Reading an interface one substitution at a time: a three-helix minibinder on a STAS/SEC14 domain

The starting design is a 79-residue minibinder made of three helices, and it sits on its target mainly through helices 2 and 3. The target is a STAS/SEC14 domain-containing protein from Sphingomonadaceae, a family of bacteria. Every structure here is a computed model, and whether a substitution helps, hurts or does nothing was likewise judged by computation, not at the bench.

Target sequence: MISITSDKSRSLLIAQMSGFFEPTDVQRFSDEKDAAVAAMGLGSGEYYMLVNTEGCVIQSQEVVATFMRVILQSPFRSRRLAVVRNDNLTRLQTRRILSVRDEAEMFASMTEAEQWLFDAPVERRVALG
Starting design: NDLSALFAEEEKAMAGNPDEIEELIREVRDFIRKLIRHLRQMGEDDDPKERKNLEEELEVEQEILVRLLAKKAEQEREQ

This is the structural model for those sequences.
């Protein structure tokens, strides 16, 4: 199952993923994600994406390819993509999916993922040394 | 950072960093061991869809390993 919630105050979409997927589930998720971005009044590069995969199992190669395709082809690219990994056998499969874009990282916890997503750029407050 | 992406890491390894190739090989071998162990523990009561997905992933990881080992051998000949 895949579900999406939004936190408009942080320009954040959170997806929860569990179980087995079919390619049509992945396409539906991508369409729902694009609609949620538009509903927040945001465009490409203007939102953050957090995906919790703790409930996922190993997916078919067709599903893996579909995830990679929707990430590459979506008109609404997130500023950053954080994925919360599980302790199951999915880690390298997930890493392979994420390899198709930059600004995508895998984390052991929701807390670490959120911290990375909202890590501000270094300010120009350089001390004279 | 975990180094798991086949296509991006294969292209990066072609840039000639032997330590990176060695770490990828170790990571892929460890993952292959985990997949094989999980498959051995599965019985006829387990979900056949899960078994098929694990078998497919194992084939991909074995091909990745073959490619990494070939790249390592090529780098060693160039040194």
């Amino acid at each position: 199952m895949i579900s999406i919630t939004s936190d408009k105050s942080r320009s954040l979409l959170i997806a929860q993923m569990s179980g087995f997927f079919e390619p049509t589930d992945v396409q539906r998720f991508s369409d729902e994600k694009d609609a949620a971005v538009a509903a927040m009044g945001l465009g490409s590069g203007e939102y953050y994406m957090l995906v919790n995969t703790e409930g996922c199992v190993i997916q078919s190669q067709e599903v893996v390819a579909t995830f990679m395709r929707v990430i590459l082809q979506s008109p609404f690219r997130s500023r950053r993509l954080a994925v919360v990994r599980n302790d199951n056998l999915t880690r390298l499969q997930t890493r392979r999916i994420l390899s198709v874009r930059d600004e995508a990282e895998m984390f052991a916890s929701m807390t670490e993922a959120e911290q990375w997503l909202f890590d501000a750029p270094v300010e120009r407050r350089v001390a004279l040394g | 950072n975990d180094l798991s992406a086949l296509f991006a890491e294969e292209e990066k390894a072609m840039a000639g960093n032997p330590d990176e190739i060695e770490e990828l090989i170790r990571e892929v071998r460890d993952f292959i061991r985990k997949l094989i162990r999980h498959l051995r523990q599965m019985g006829e009561d387990d979900d056949p869809k899960e078994r098929k997905n694990l078998e497919e992933e194992l084939e991909v990881e074995q091909e990745i390993l073959v490619r990494l080992l070939a790249k390592k051998a090529e780098q060693e000949r160039e040194q």

In the starting model, the binder's helix 2 lays Phe31 against the target's Leu89 and Leu92, with His38 also touching Leu89. Helix 3 does more. Lys49 and Glu50 rest on the target's Phe20, and Lys49 also pairs with Glu22. Asn53 hydrogen-bonds to the backbone of Ile58 and lies against Ile58, Gln59 and Ser60. Leu54 touches Ile58, and Val60 touches Gln61. Glu56 hydrogen-bonds to the backbone of Gln61, Glu57 reaches Gln61, Gln93 and Arg96, and Glu61 forms a second salt bridge with Arg96. Each trial below changes the parent sequence, meaning the best design so far.

Is the interaction with the target likely to be reinforced by S4N?

Prediction: No, likely left as is. Ser4 is on helix 1 of the binder and has no lasting contact with the target in the model. Asn4 has none either. Swapping one small polar side chain for another where nothing is being touched probably gives the interface little to respond to. The parent sequence stays as it was.

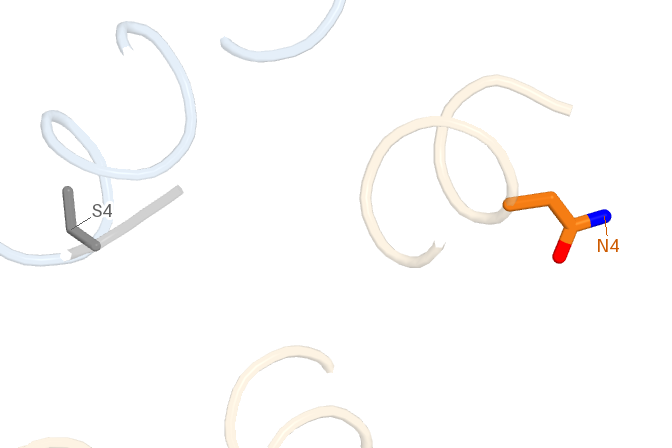
S4N in close-up, with the old side chain in gray and the new one in orange; no target residue, which would be blue, is close enough to be drawn. In every panel, a dashed line is a polar contact in that particular model; the description keeps to bonds found in a majority of the models.

Does E57K bring about stronger binding than that of the parent sequence?

Prediction: No, binding weakens, and by a large margin. Glu57, on helix 3, hydrogen-bonds to the target's Gln61 and Gln93, touches Ile58 and Gln93, and forms a salt bridge with Arg96. With lysine there, the model no longer settles on a placement it can trust, so the new contacts can't be read. The likely reason is charge: lysine is positive, and so is Arg96. The parent is kept.

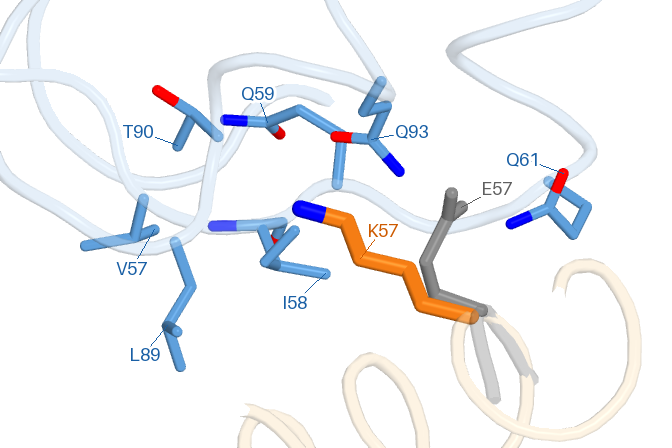
E57K laid onto the earlier design's pose, with target residues including Ile58, Gln61 and Gln93.

How's binding affected by S4W?

Prediction: It isn't, really. This is position 4 on helix 1 again, now with a large aromatic side chain. Even tryptophan finds no lasting contact with the target. Over on helix 3, Glu57 loses its touch on Ile58, yet the predicted binding stays level. Size alone doesn't seem to bring this position into the interface. The parent carries on unchanged.

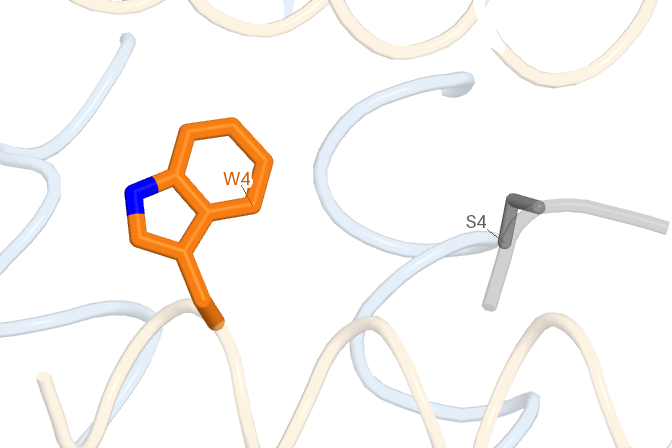
S4W in close-up, with no target residue close enough to be drawn.

Compare the N53Q variant with the parent sequence: which binds the target more tightly?

Prediction: The parent does, by a wide margin. Asn53 is on helix 3, where its side chain hydrogen-bonds to the backbone of the target's Ile58 and lies against Ile58, Gln59 and Ser60. Gln53 still touches Gln59 and Ser60 and picks up Phe20, but it loses Ile58 altogether, hydrogen bond included. Glutamine carries the same amide group on a longer side chain, so the extra length is probably what costs it the fit. The variant is set aside.

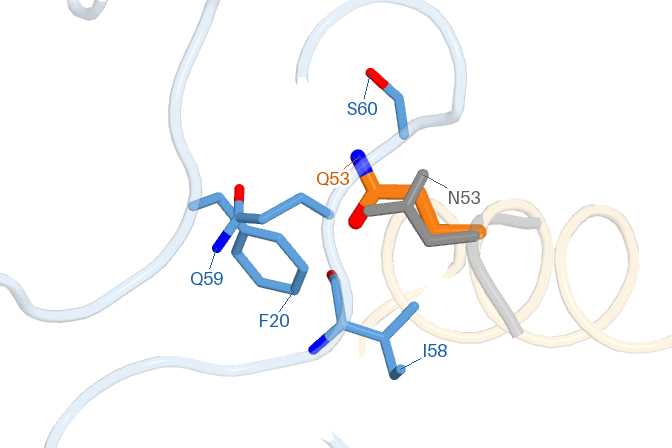
N53Q beside the target's Phe20, Ile58, Gln59 and Ser60.

After E57Y, how well does this binder bind?

Prediction: Probably much less well than before. Tyrosine replaces the glutamate that links helix 3 to the target's Gln61, Gln93 and Arg96. As with lysine at this position, no dependable placement comes out of the model. Tyrosine can still hydrogen-bond, but it is bulky and has no negative charge to offer Arg96, which may be why it can't stand in. The parent sequence remains.

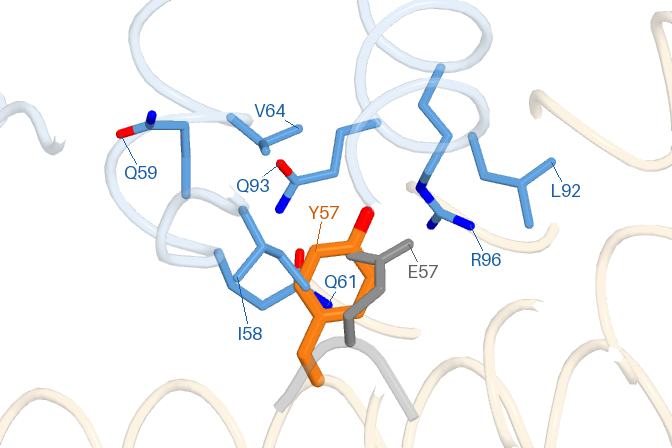
E57Y with nearby target residues, among them Gln61, Gln93 and Arg96.

Would you keep the E57D variant or drop it?

Prediction: Drop it; binding suffers badly. This is the gentlest change yet at position 57, since aspartate keeps the negative charge and is only a little shorter. Even so, the model again fails to commit to a placement. Charge by itself therefore seems not to be enough, and the reach of glutamate probably matters as well. The parent still stands.

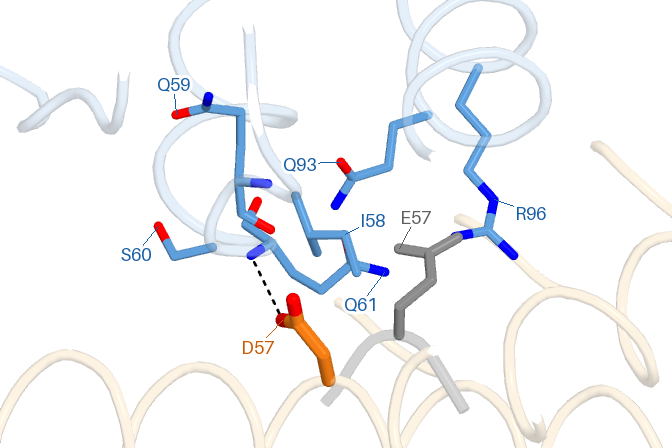
E57D with target residues including Gln61, Gln93 and Arg96.

Is the interaction with the target likely to be reinforced by E50V?

Prediction: No, likely undermined. Glu50 sits near the start of helix 3, against the target's Phe20. Val50 touches Phe20 too, and Leu54 of the binder even gains a contact with Leu89. The contacts listed for the model therefore don't explain the loss. One possibility is that this spot favors a polar side chain over a greasy one. The parent sequence is retained.

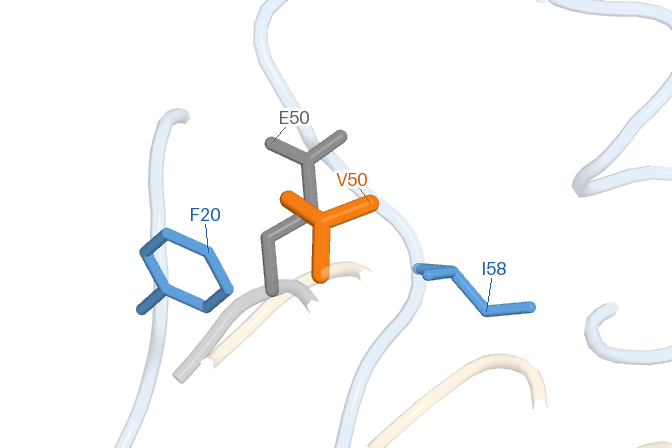
E50V beside the target's Phe20 and Ile58.

Does A5E bring about stronger binding than that of the parent sequence?

Prediction: No; binding matches the parent. Ala5 is on helix 1, with only a glancing contact to the target's Ser99. Glu5 trades that for an equally faint one with Leu72. Neither side chain has much hold on the target, which probably explains why a new negative charge here makes no visible difference. The parent does not change.

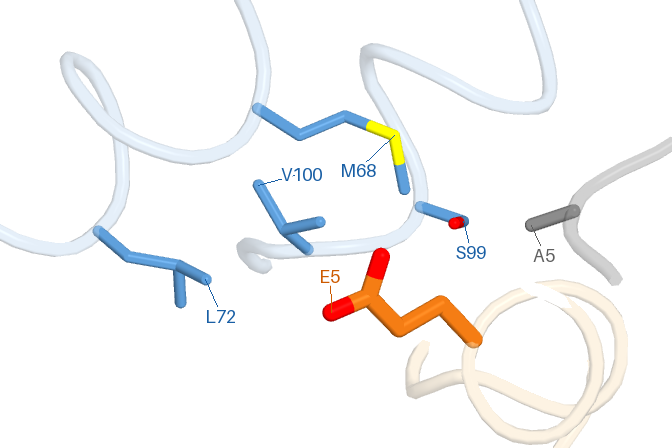
A5E with the target's Met68, Leu72, Ser99 and Val100.

How's binding affected by F31V?

Prediction: It isn't, really. Phe31, on helix 2, lies against the target's Leu89 and Leu92. Valine is smaller and keeps only Leu92, while the binder's Glu61 gains a contact with that same leucine. Valine is still nonpolar, so it probably suits these greasy neighbors well enough to hold the prediction level. With no gain to show, the substitution isn't carried forward.

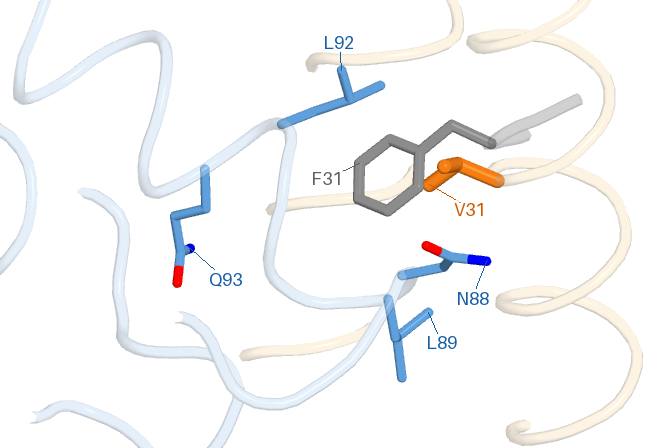
F31V with the target's Asn88, Leu89, Leu92 and Gln93.

Compare the S4D variant with the parent sequence: which binds the target more tightly?

Prediction: Neither; they look equivalent. Position 4 on helix 1 now receives a negative charge. Like serine, asparagine and tryptophan before it, Asp4 makes no lasting contact with the target. A side chain this far from the partner, charged or not, probably has little say in the interface. The parent is unchanged.

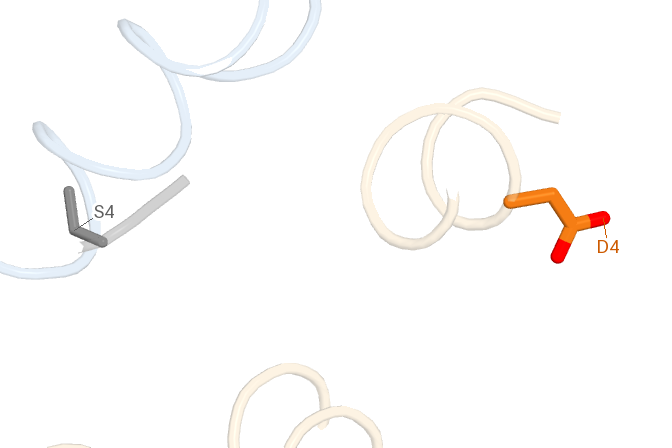
S4D in close-up, with no target residue close enough to be drawn.

After N53L, how well does this binder bind?

Prediction: Probably less well than before. Leu53, on helix 3, still lies against the target's Ile58, Gln59 and Ser60 and adds Phe20, but it can't make Asn53's hydrogen bond to the backbone of Ile58. Elsewhere, Glu56 loses its hydrogen bond to the backbone of Gln61, while Glu27 gains a salt bridge with Arg91. The extra greasy contact probably doesn't repay the lost polar ones. The parent sequence holds its place.

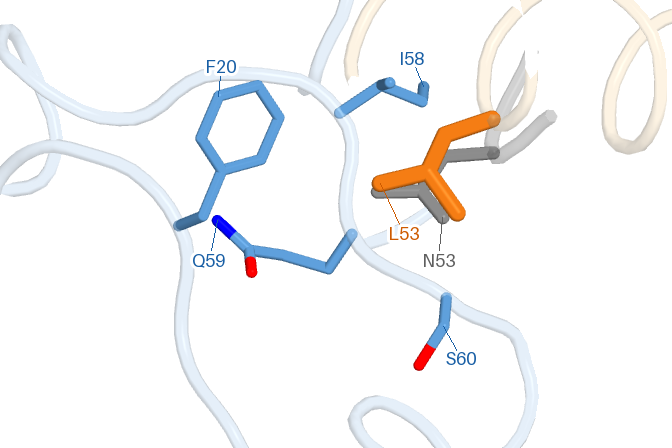
N53L beside the target's Phe20, Ile58, Gln59 and Ser60.

Would you keep the E56T variant or drop it?

Prediction: Drop it; binding suffers. Glu56, on helix 3, hydrogen-bonds through its side chain to the backbone of the target's Gln61. Thr56 makes only fleeting contact with Gln61, and the hydrogen bond is gone. Threonine can hydrogen-bond in principle, but it is shorter than glutamate and probably can't reach. The parent stays.

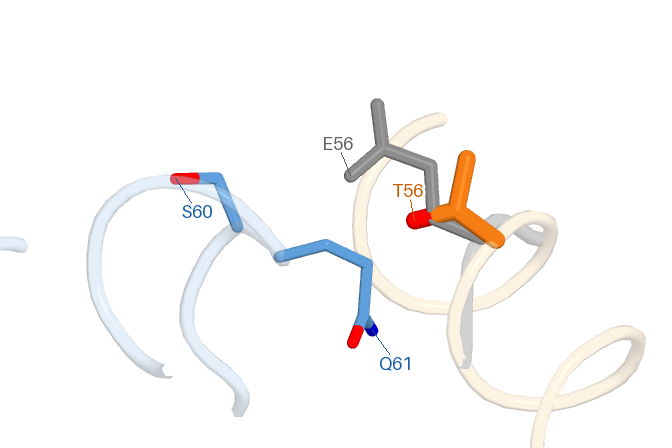
E56T with the target's Ser60 and Gln61.

Is the interaction with the target likely to be reinforced by F31N?

Prediction: No, likely undermined, and severely. Back on helix 2, asparagine takes the place of the phenylalanine that lies against the target's Leu89 and Leu92. The model gives no placement worth trusting. Valine at this position left the prediction level, and valine is nonpolar while asparagine is not, so the trouble probably lies in putting a polar group against two leucines. The variant goes no further.

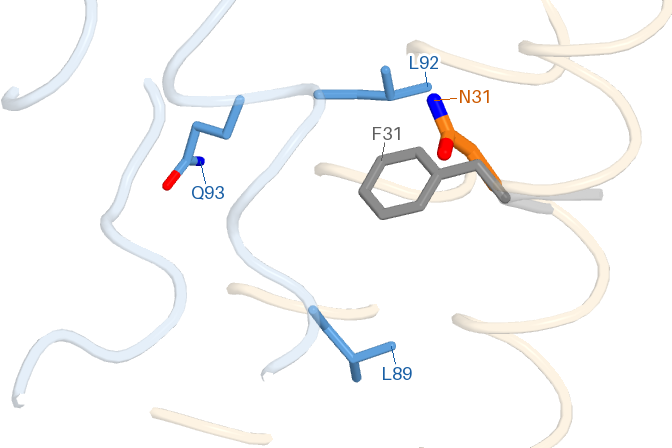
F31N laid onto the earlier design's pose, with the target's Leu89, Leu92 and Gln93.

Does K49R bring about stronger binding than that of the parent sequence?

Prediction: Yes, stronger binding results. Lys49, at the start of helix 3, touches the target's Phe20 and forms a salt bridge with Glu22. Arg49 keeps Phe20 but no longer shows the salt bridge, while Asn53 gains a hydrogen bond to the backbone of Ser60. That added bond may account for the improvement, though the contacts alone don't settle it. K49R is carried forward, and the design with Arg49 is the new parent sequence.

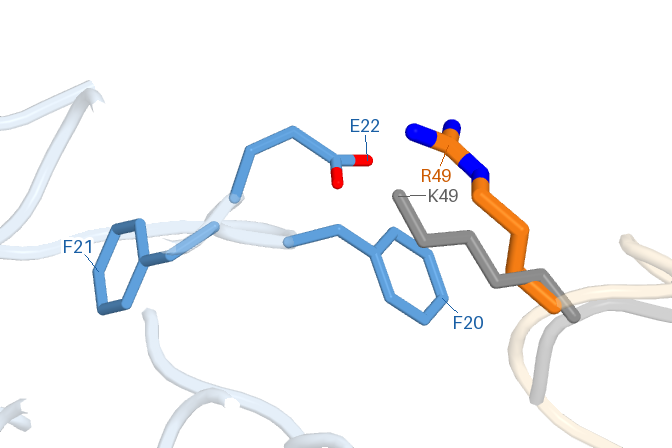
K49R with the target's Phe20, Phe21 and Glu22.

How's binding affected by D2V?

Prediction: It isn't, really. Asp2 lies in the loop before helix 1 and has no lasting contact with the target. Val2 does find one, against Ala65. Both side chains are small and nonpolar, so the contact is probably too slight to shift the prediction. The parent, with Arg49, stays in place.

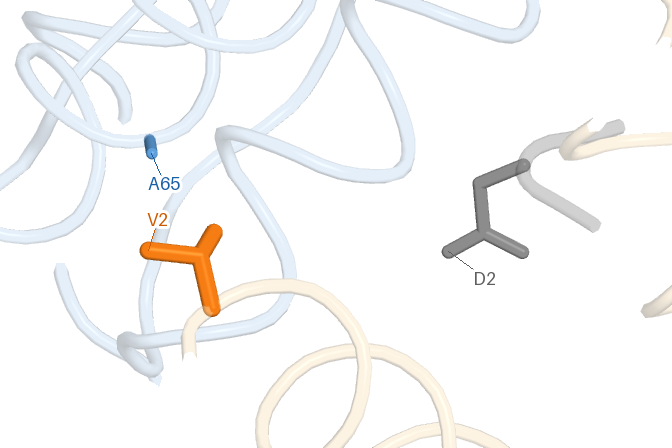
D2V beside the target's Ala65.

Compare the L6V variant with the parent sequence: which binds the target more tightly?

Prediction: Neither; they look equivalent. Leu6, on helix 1, has no lasting contact with the target, whereas Val6 touches Met68. Meanwhile Glu56 on helix 3 no longer lies against Gln61. A small gain in one place and a small loss in another may simply cancel out. The parent is kept as it is.

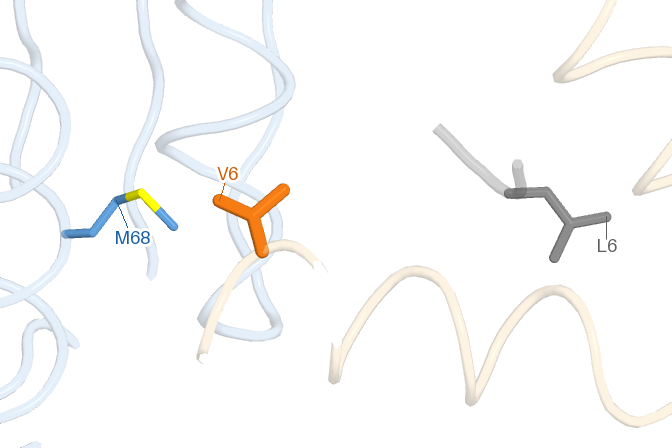
L6V beside the target's Met68.

After E50Q, how well does this binder bind?

Prediction: Probably better than before. Gln50, on helix 3, rests on the target's Phe20 just as Glu50 did. Phe31 gains a contact with Ile58, and Glu56 loses its packing against Gln61. Glutamine drops the charge but stays polar, whereas valine, tried here before Arg49 was in place, is nonpolar and was predicted to be worse. Polarity without charge may be what suits this spot. E50Q is carried forward together with K49R.

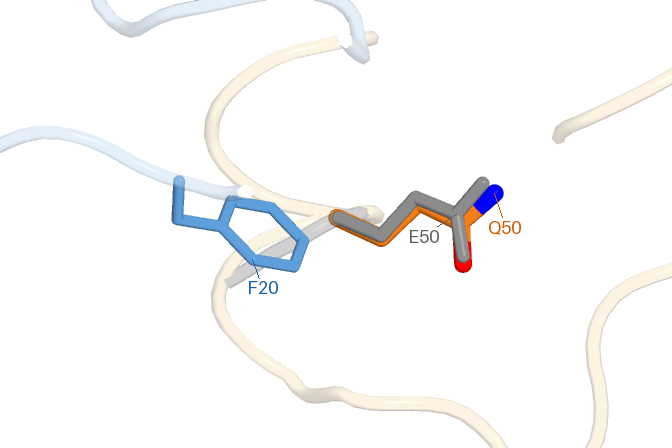
E50Q beside the target's Phe20.

The best design overall is therefore the starting sequence with K49R + E50Q, predicted to bind better than the original.

Final design: NDLSALFAEEEKAMAGNPDEIEELIREVRDFIRKLIRHLRQMGEDDDPRQRKNLEEELEVEQEILVRLLAKKAEQEREQ

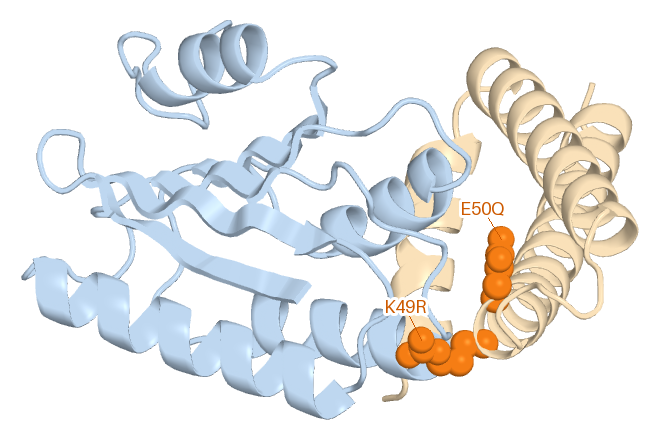
The whole final complex, target in pale blue and binder in pale orange, with the side chains that differ from the start shown as orange spheres.

What does this target want from a binder? The predictions favor a helix that runs along the target's Ile58 to Gln61 loop and ends near Arg96, with most of the work done by a few polar side chains of exact size. At position 57 they favor glutamate: lysine, tyrosine and even aspartate are all predicted to be far worse, so both negative charge and length appear to count. At position 53 they favor asparagine, whose side chain bonds to the loop's backbone; glutamine and leucine both lose the bond to Ile58. At position 56 glutamate is preferred to threonine, the only alternative tried.

The target's Leu89 and Leu92 call for a nonpolar partner at position 31. Phenylalanine and valine are predicted to do about equally well, while asparagine is strongly disfavored. Around the target's Phe20, the predictions favor arginine at position 49 and glutamine at position 50, and they count against valine at 50. The reasons there are less certain, because the contacts with Phe20 barely change.

The substitutions tried at positions 2, 4, 5 and 6, at the binder's front end, leave the prediction where it was, even when they add a small contact. Those positions look tolerant, but not a promising place to seek tighter binding. The things to avoid are a positive or shortened side chain at 57, a polar one at 31, and any swap at 53 or 56 that gives up a hydrogen bond to the target's backbone.